# A helical minibinder against a DUF433 protein

The starting design is a 91-residue minibinder that lays three helices against its target, a DUF433 domain-containing protein from Candidatus Berkelbacteria, or possibly one domain of it.

Target: MVAIVQTKDILGGKPRINGTRLSIDVISGYIACGYGVKEIQRDYPHLSKDEISAALKYLEDNAVRGRKTLESENK

Starting design: SDSDAENEANFNILKKDYSPDLLVKIIQKMFADMIAQAKAAGGGDYPDVPADVEAVIIRGLERAIEVFEKNLPDSTSAIDKLKALLEKFKQ

Predicted starting complex, target first:
Amino acid sequence: MVAIVQTKDILGGKPRINGTRLSIDVISGYIACGYGVKEIQRDYPHLSKDEISAALKYLEDNAVRGRKTLESENK
Amino acid sequence: SDSDAENEANFNILKKDYSPDLLVKIIQKMFADMIAQAKAAGGGDYPDVPADVEAVIIRGLERAIEVFEKNLPDSTSAIDKLKALLEKFKQ
């Protein structure tokens, strides 16, 4: 199963952890606060370390695209 | 410890590519998603922000201010925005 998915009718198609409504936007916000896996698991105790690590990898691979999206939203 | 090093590496992913003001926007977007998800799960019965979600947001803002002041001390506009957000949720 793919760890990170995009489904048109879920969260407006935002990337999310498969089987959840937890978006990569939320994960990136935790990282921007200086948090990591422990803090994410504290607030989302149903997530495994592997699921969170897959979300972090997705964020790393897509950082430039995410930046461009955020910059366009200030227009 | 290992957790601190991992957190620093993850923060550096964003810091490399994102300005301090854009990091604030990421944090704001996270809170908006959390609030929207909580309202959807509760069927819209609560007026504004559920108390447990509000607690998460306050902790996150306090941590973000600490991290920005330590690691991005010249980002005064971004720090001021985070402090203003914190005050809104604490009122």
């Amino acid at each position: 199963m793919v760890a990170i998915v995009q489904t048109k009718d879920i969260l407006g198609g935002k990337p999310r952890i498969n089987g959840t409504r937890l978006s990569i936007d939320v994960i990136s916000g935790y990282i921007a606060c200086g948090y990591g896996v422990k803090e994410i698991q504290r607030d989302y105790p149903h997530l495994s370390k592997d699921e969170i690590s897959a979300a972090l990898k997705y964020l790393e691979d897509n950082a430039v695209r995410g930046r461009k999206t955020l910059e366009s939203e200030n227009k | 410890s290992d957790s601190d090093a991992e957190n620093e590496a993850n923060f550096n992913i964003l810091k490399k590519d994102y300005s301090p003001d854009l990091l604030v926007k990421i944090i704001q977007k996270m809170f908006a998603d959390m609030i929207a998800q909580a309202k959807a799960a509760g069927g819209g019965d609560y007026p504004d922000v559920p108390a447990d979600v509000e607690a998460v947001i306050i902790r996150g803002l306090e941590r973000a201010i600490e991290v920005f002041e330590k690691n991005l001390p010249d980002s005064t506009s971004a720090i001021d925005k985070l402090k203003a957000l914190l005050e809104k949720f604490k009122q």

Binder helix 1 rests on target I31, A32 and L59, and the following loop sets Y18 against the target helix bearing A63 and R67. Helix 2 runs across target V26 to C33, with salt bridges alongside, while helix 3 covers target C33 to Y35. All the structures here are models, and every binding outcome is predicted from them rather than measured.

Each variant is built on the working design, the best so far, and compared with it.

## Around the rim and target C33

E6K leaves predicted binding essentially unchanged. The glutamate in helix 1 only grazes target V37, and lysine finds no lasting partner, so charge here seems to matter little. E6 stays.

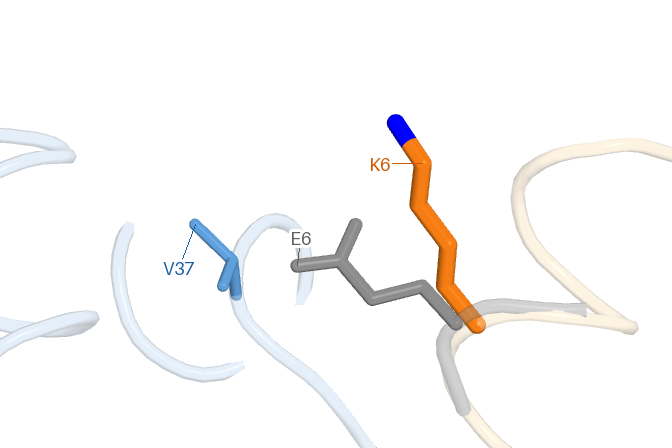
E6K beside target V37, with the old side chain gray, the new one orange and target residues blue. Each close-up shows one of several predicted models, with close polar atoms joined by dashes; only those that persist from model to model count as bonds in the text.

A64K is predicted to diminish binding sharply. The alanine in helix 3 sits against target C33, and with lysine the complex no longer settles into a reliable arrangement. There is probably no room for a long, charged side chain, and we keep alanine.

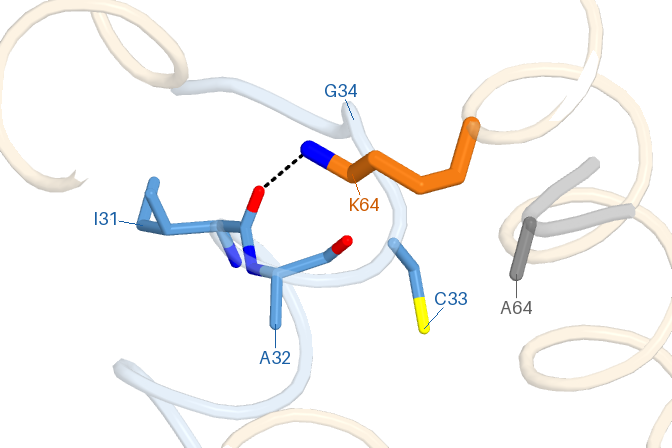
A64K with target I31, A32, C33 and G34.

With L22I+R63G, the modelled interaction gets weaker. In helix 2, isoleucine keeps leucine's contact with target L70 but loses R67. In helix 3, glycine gives up arginine's packing on target Y35. Either loss could be responsible, and neither mutation is kept.

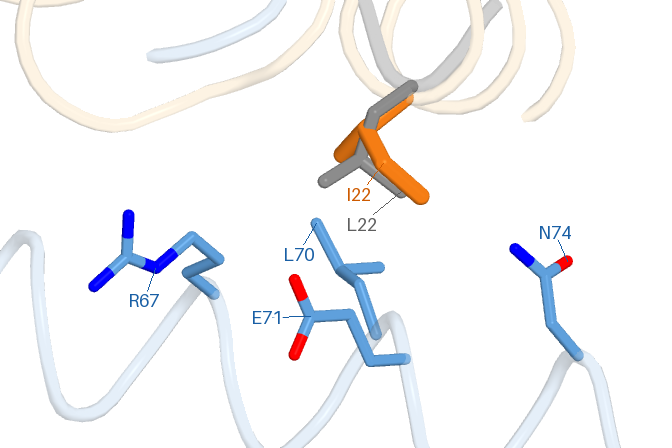
L22I with target R67, L70, E71 and N74.

## The middle of helix 2 and the end of helix 1

M30S is predicted to boost binding. Methionine spreads over target V26, G29 and Y30, whereas serine touches V26 and hydrogen-bonds to its backbone. Binder M34 now reaches that valine too. A small polar side chain may let the helices fit together more snugly, and M30S enters the working design.

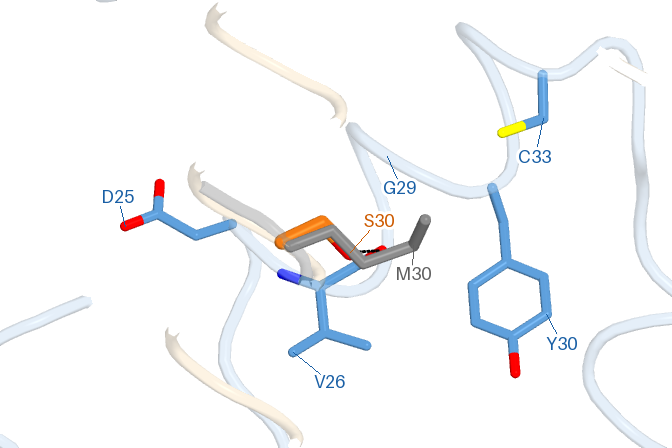
M30S with target D25, V26, G29, Y30 and C33.

The modelled interaction gets stronger with D17Y. At the end of helix 1, the backbone hydrogen bond to target R67 survives, and the new ring lies on target A63 and V64. It plausibly covers a nonpolar patch that aspartate leaves bare. We carry D17Y forward.

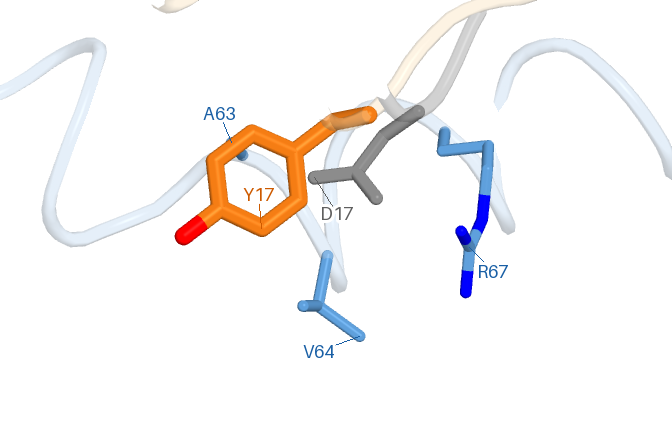
D17Y with target A63, V64 and R67.

## Facing target Y30 and Y35

For M34F+V56H, predicted binding falls steeply. Methionine in helix 2 lies on target V26 and Y30, but phenylalanine only brushes Y30 and Y44. Histidine in helix 3 contacts target Y30 more firmly than valine does, yet binder D33 and Q37 lose hydrogen bonds to target S23 and R21. The added bulk may displace helix 2, though we cannot say which mutation is responsible. Both are dropped.

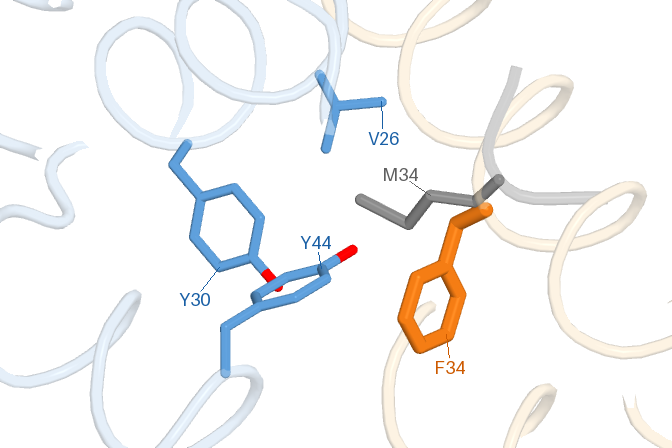
M34F with target V26, Y30 and Y44.

R63K makes no appreciable difference to predicted binding. Lysine still lies against target Y35 but lacks arginine's hydrogen bond to the backbone of target G34, which suggests that bond is dispensable. R63 remains.

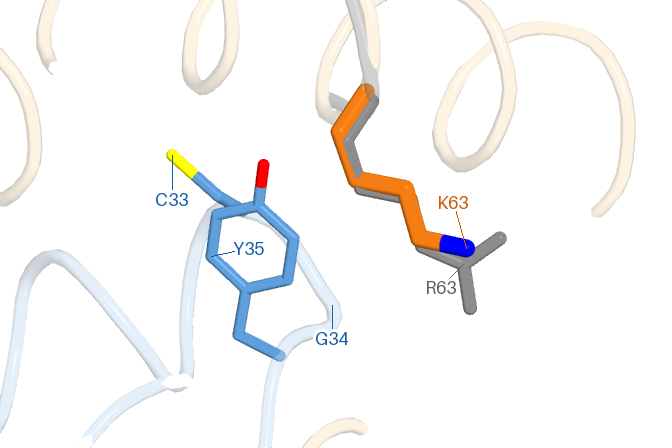
R63K with target C33, G34 and Y35.

## Helix 2 near target S28 and A32

I26L+K29D makes the modelled interaction much weaker. Isoleucine fits against target S28 and L70, where leucine manages only glancing contacts around S28. Aspartate forfeits lysine's salt bridge to target E73 and puts a negative charge near target D25. Shape and charge could both contribute, and the pair is discarded.

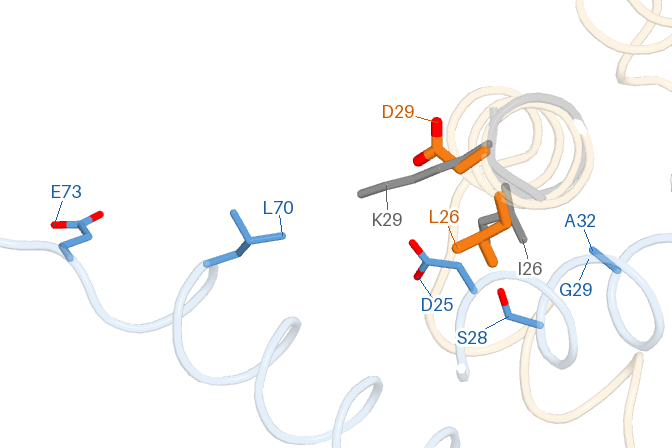
I26L+K29D with target D25, S28, G29, A32, L70 and E73.

I27Y is predicted to diminish binding greatly. Tyrosine touches target A32 and C33 just as isoleucine does, but binder Q37 loses its hold on target L11 and R21, and binder R63 its hydrogen bond. The larger ring probably shifts the surrounding interface. Isoleucine stays.

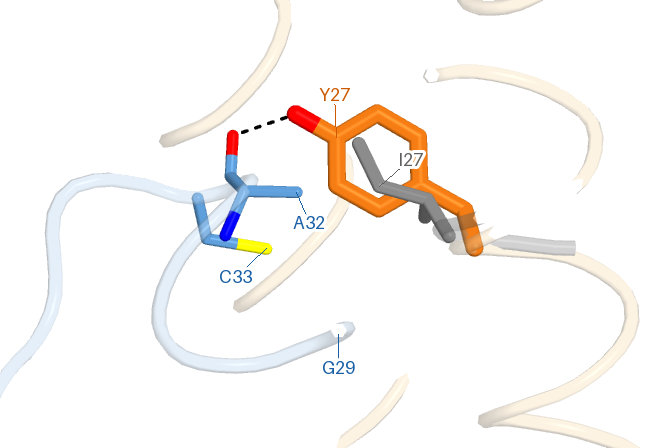
I27Y with target G29, A32 and C33.

## Opposite target E60 and V26

Predicted binding holds steady with I13N. This helix 1 position trades packing against target E60 for a hydrogen bond to it, apparently an even exchange. We retain I13.

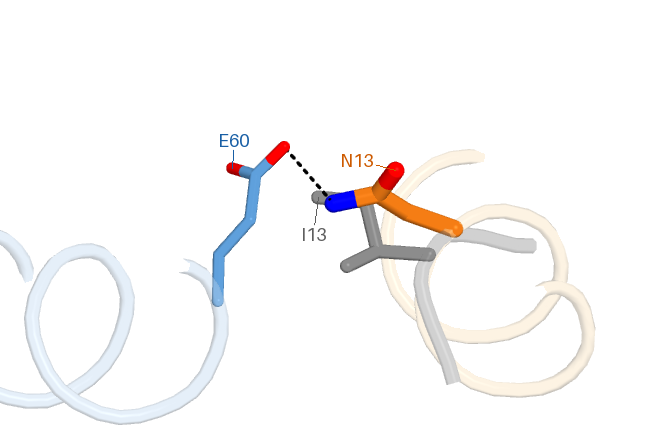
I13N beside target E60.

With S30Q+M34S, the modelled interaction gets far weaker. Glutamine rests on target G29 and lacks serine's hydrogen bond to target V26, while shortening binder M34 removes its packing on target V26 and Y30. Both mutations give up the same valine, so their effects cannot be separated. Neither is adopted.

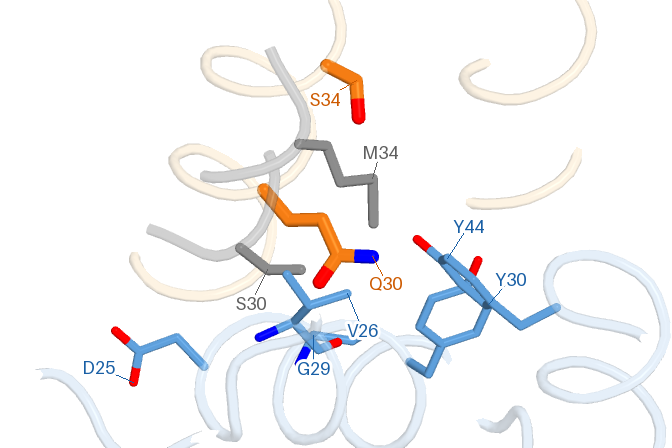
S30Q+M34S with target D25, V26, G29, Y30 and Y44.

S30L alone is predicted to diminish binding severely. Leucine contacts target G29 and Y30 but cannot hydrogen-bond to V26, and binder D33 loses its links to target K14 and S23. Together with the earlier methionine, this suggests that hydrophobic bulk fits here less well than a small hydroxyl-bearing side chain. Serine is kept.

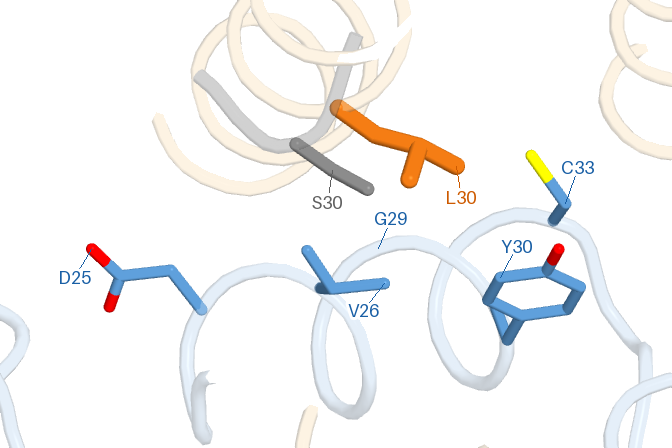
S30L with target D25, V26, G29, Y30 and C33.

I13L has little effect on the modelled interaction. Leucine leans on target E60 as isoleucine does. Since asparagine is also tolerated, the position looks permissive, and we leave it alone.

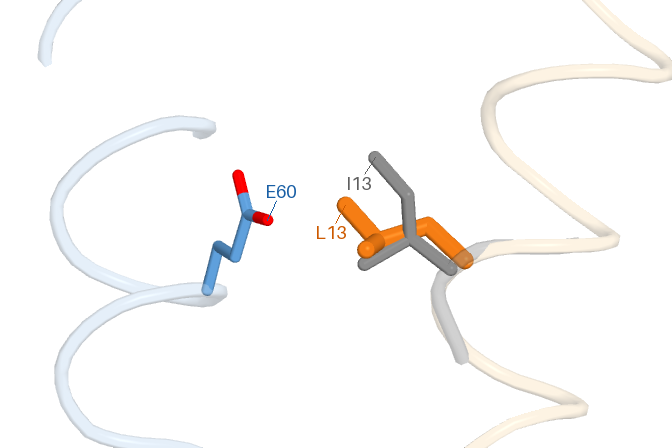
I13L beside target E60.

## Along target L70 and its neighbours

Y18F+K25L is predicted to boost binding. In the loop, phenylalanine stays on target G66 and R67 and packs against A63, giving up tyrosine's backbone hydrogen bonds and its contact with L70. In helix 2, leucine settles on target L70 and N74, where lysine only skims L70. Binder K29 also gains a salt bridge to target D25. Better nonpolar packing may explain the gain, but neither mutation is tested alone. Both join the working design.

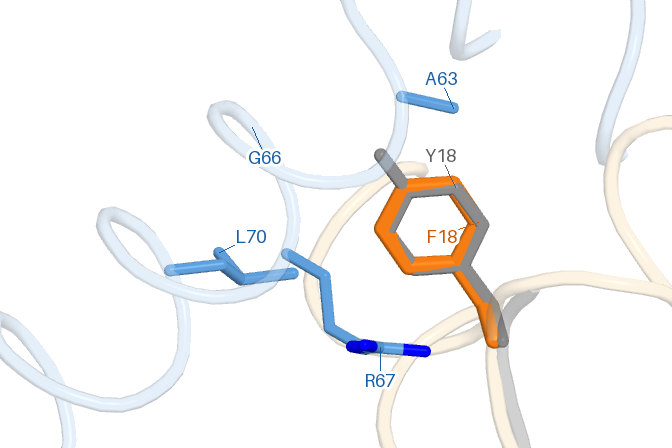
Y18F with target A63, G66, R67 and L70.

The modelled interaction weakens with I27L+S30L. Binder L27 preserves the contacts with target A32 and C33, while binder L30 again lacks the hydrogen bond to target V26. Salt bridges from binder K29 to target D25 and from binder D33 to target K14 disappear. S30L is the likelier cause, given its earlier result, and both mutations are set aside.

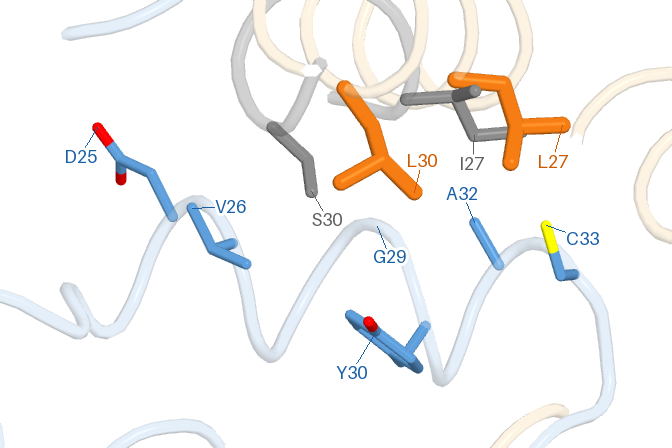
I27L+S30L with target D25, V26, G29, Y30, A32 and C33.

## The polar borders

K29R leaves predicted binding about level. Arginine keeps the salt bridge to target E73 and exchanges lysine's interactions with target D25 for packing on L70. Either positive side chain seems to serve, and lysine stays.

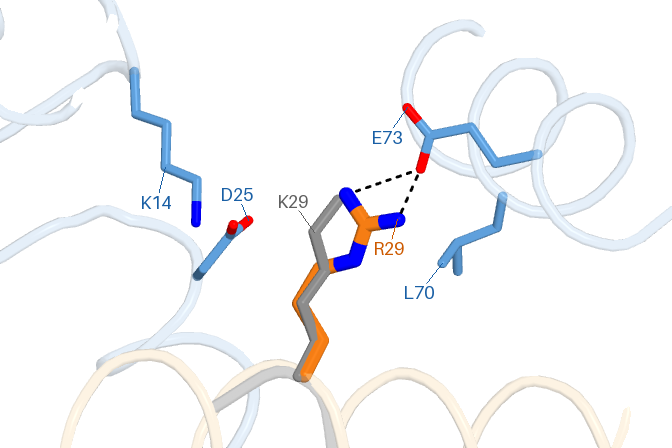
K29R with target K14, D25, L70 and E73.

With N7I+Q37N, the modelled interaction is much the same. In helix 1, isoleucine stays on target Y35 and trades a hydrogen bond to E39 for contact with G34. In helix 2, asparagine still hydrogen-bonds to target R21, now through the arginine's backbone. These look like comparable alternatives, although opposing effects could cancel. Neither is carried forward.

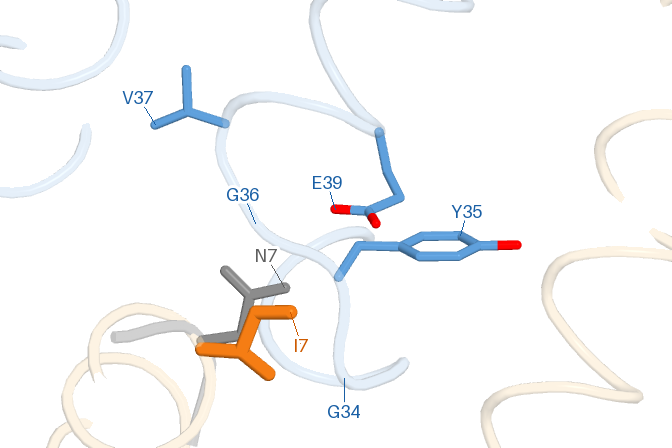
N7I with target G34, Y35, G36, V37 and E39.

## The whole interface

The best design overall carries D17Y+Y18F+K25L+M30S. It is predicted to bind far more strongly than the start, and its interface is modelled with confidence.

Final design: SDSDAENEANFNILKKYFSPDLLVLIIQKSFADMIAQAKAAGGGDYPDVPADVEAVIIRGLERAIEVFEKNLPDSTSAIDKLKALLEKFKQ

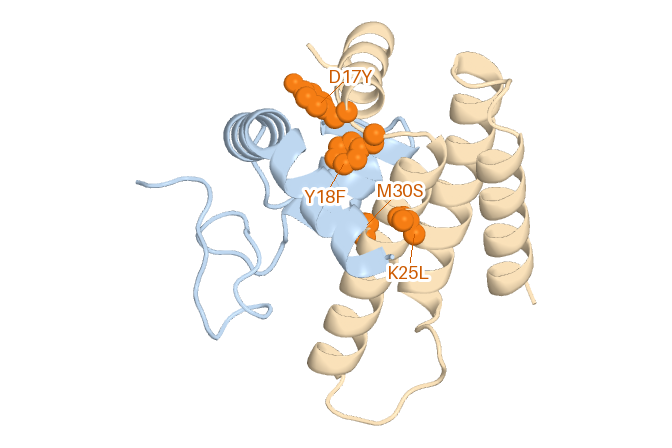
The final complex, with the target pale blue, the binder pale orange and side chains that differ from the start as orange spheres.

What does this target want? Along its helix from A63 to N74, the predictions favor broad nonpolar cover: tyrosine at binder position 17, and phenylalanine at 18 together with leucine at 25, supported by the original L22 and I26.

Across target V26 to C33, they favor a close fit. That means a small hydrogen-bonding serine at binder position 30, an aliphatic side chain such as isoleucine at 27, and alanine at 64. Methionine at 34 is worth retaining, though its replacements appear only in pairs. Near target D25 and E73, lysine or arginine suits binder position 29, while binder positions 6 and 13 tolerate the alternatives tried.

The predictions argue against leucine at binder position 30, tyrosine at 27 and lysine at 64. With less certainty, they also discourage a negative charge at 29. On this surface, extra bulk appears to help where it covers an open patch and to hurt where the helices already lie close.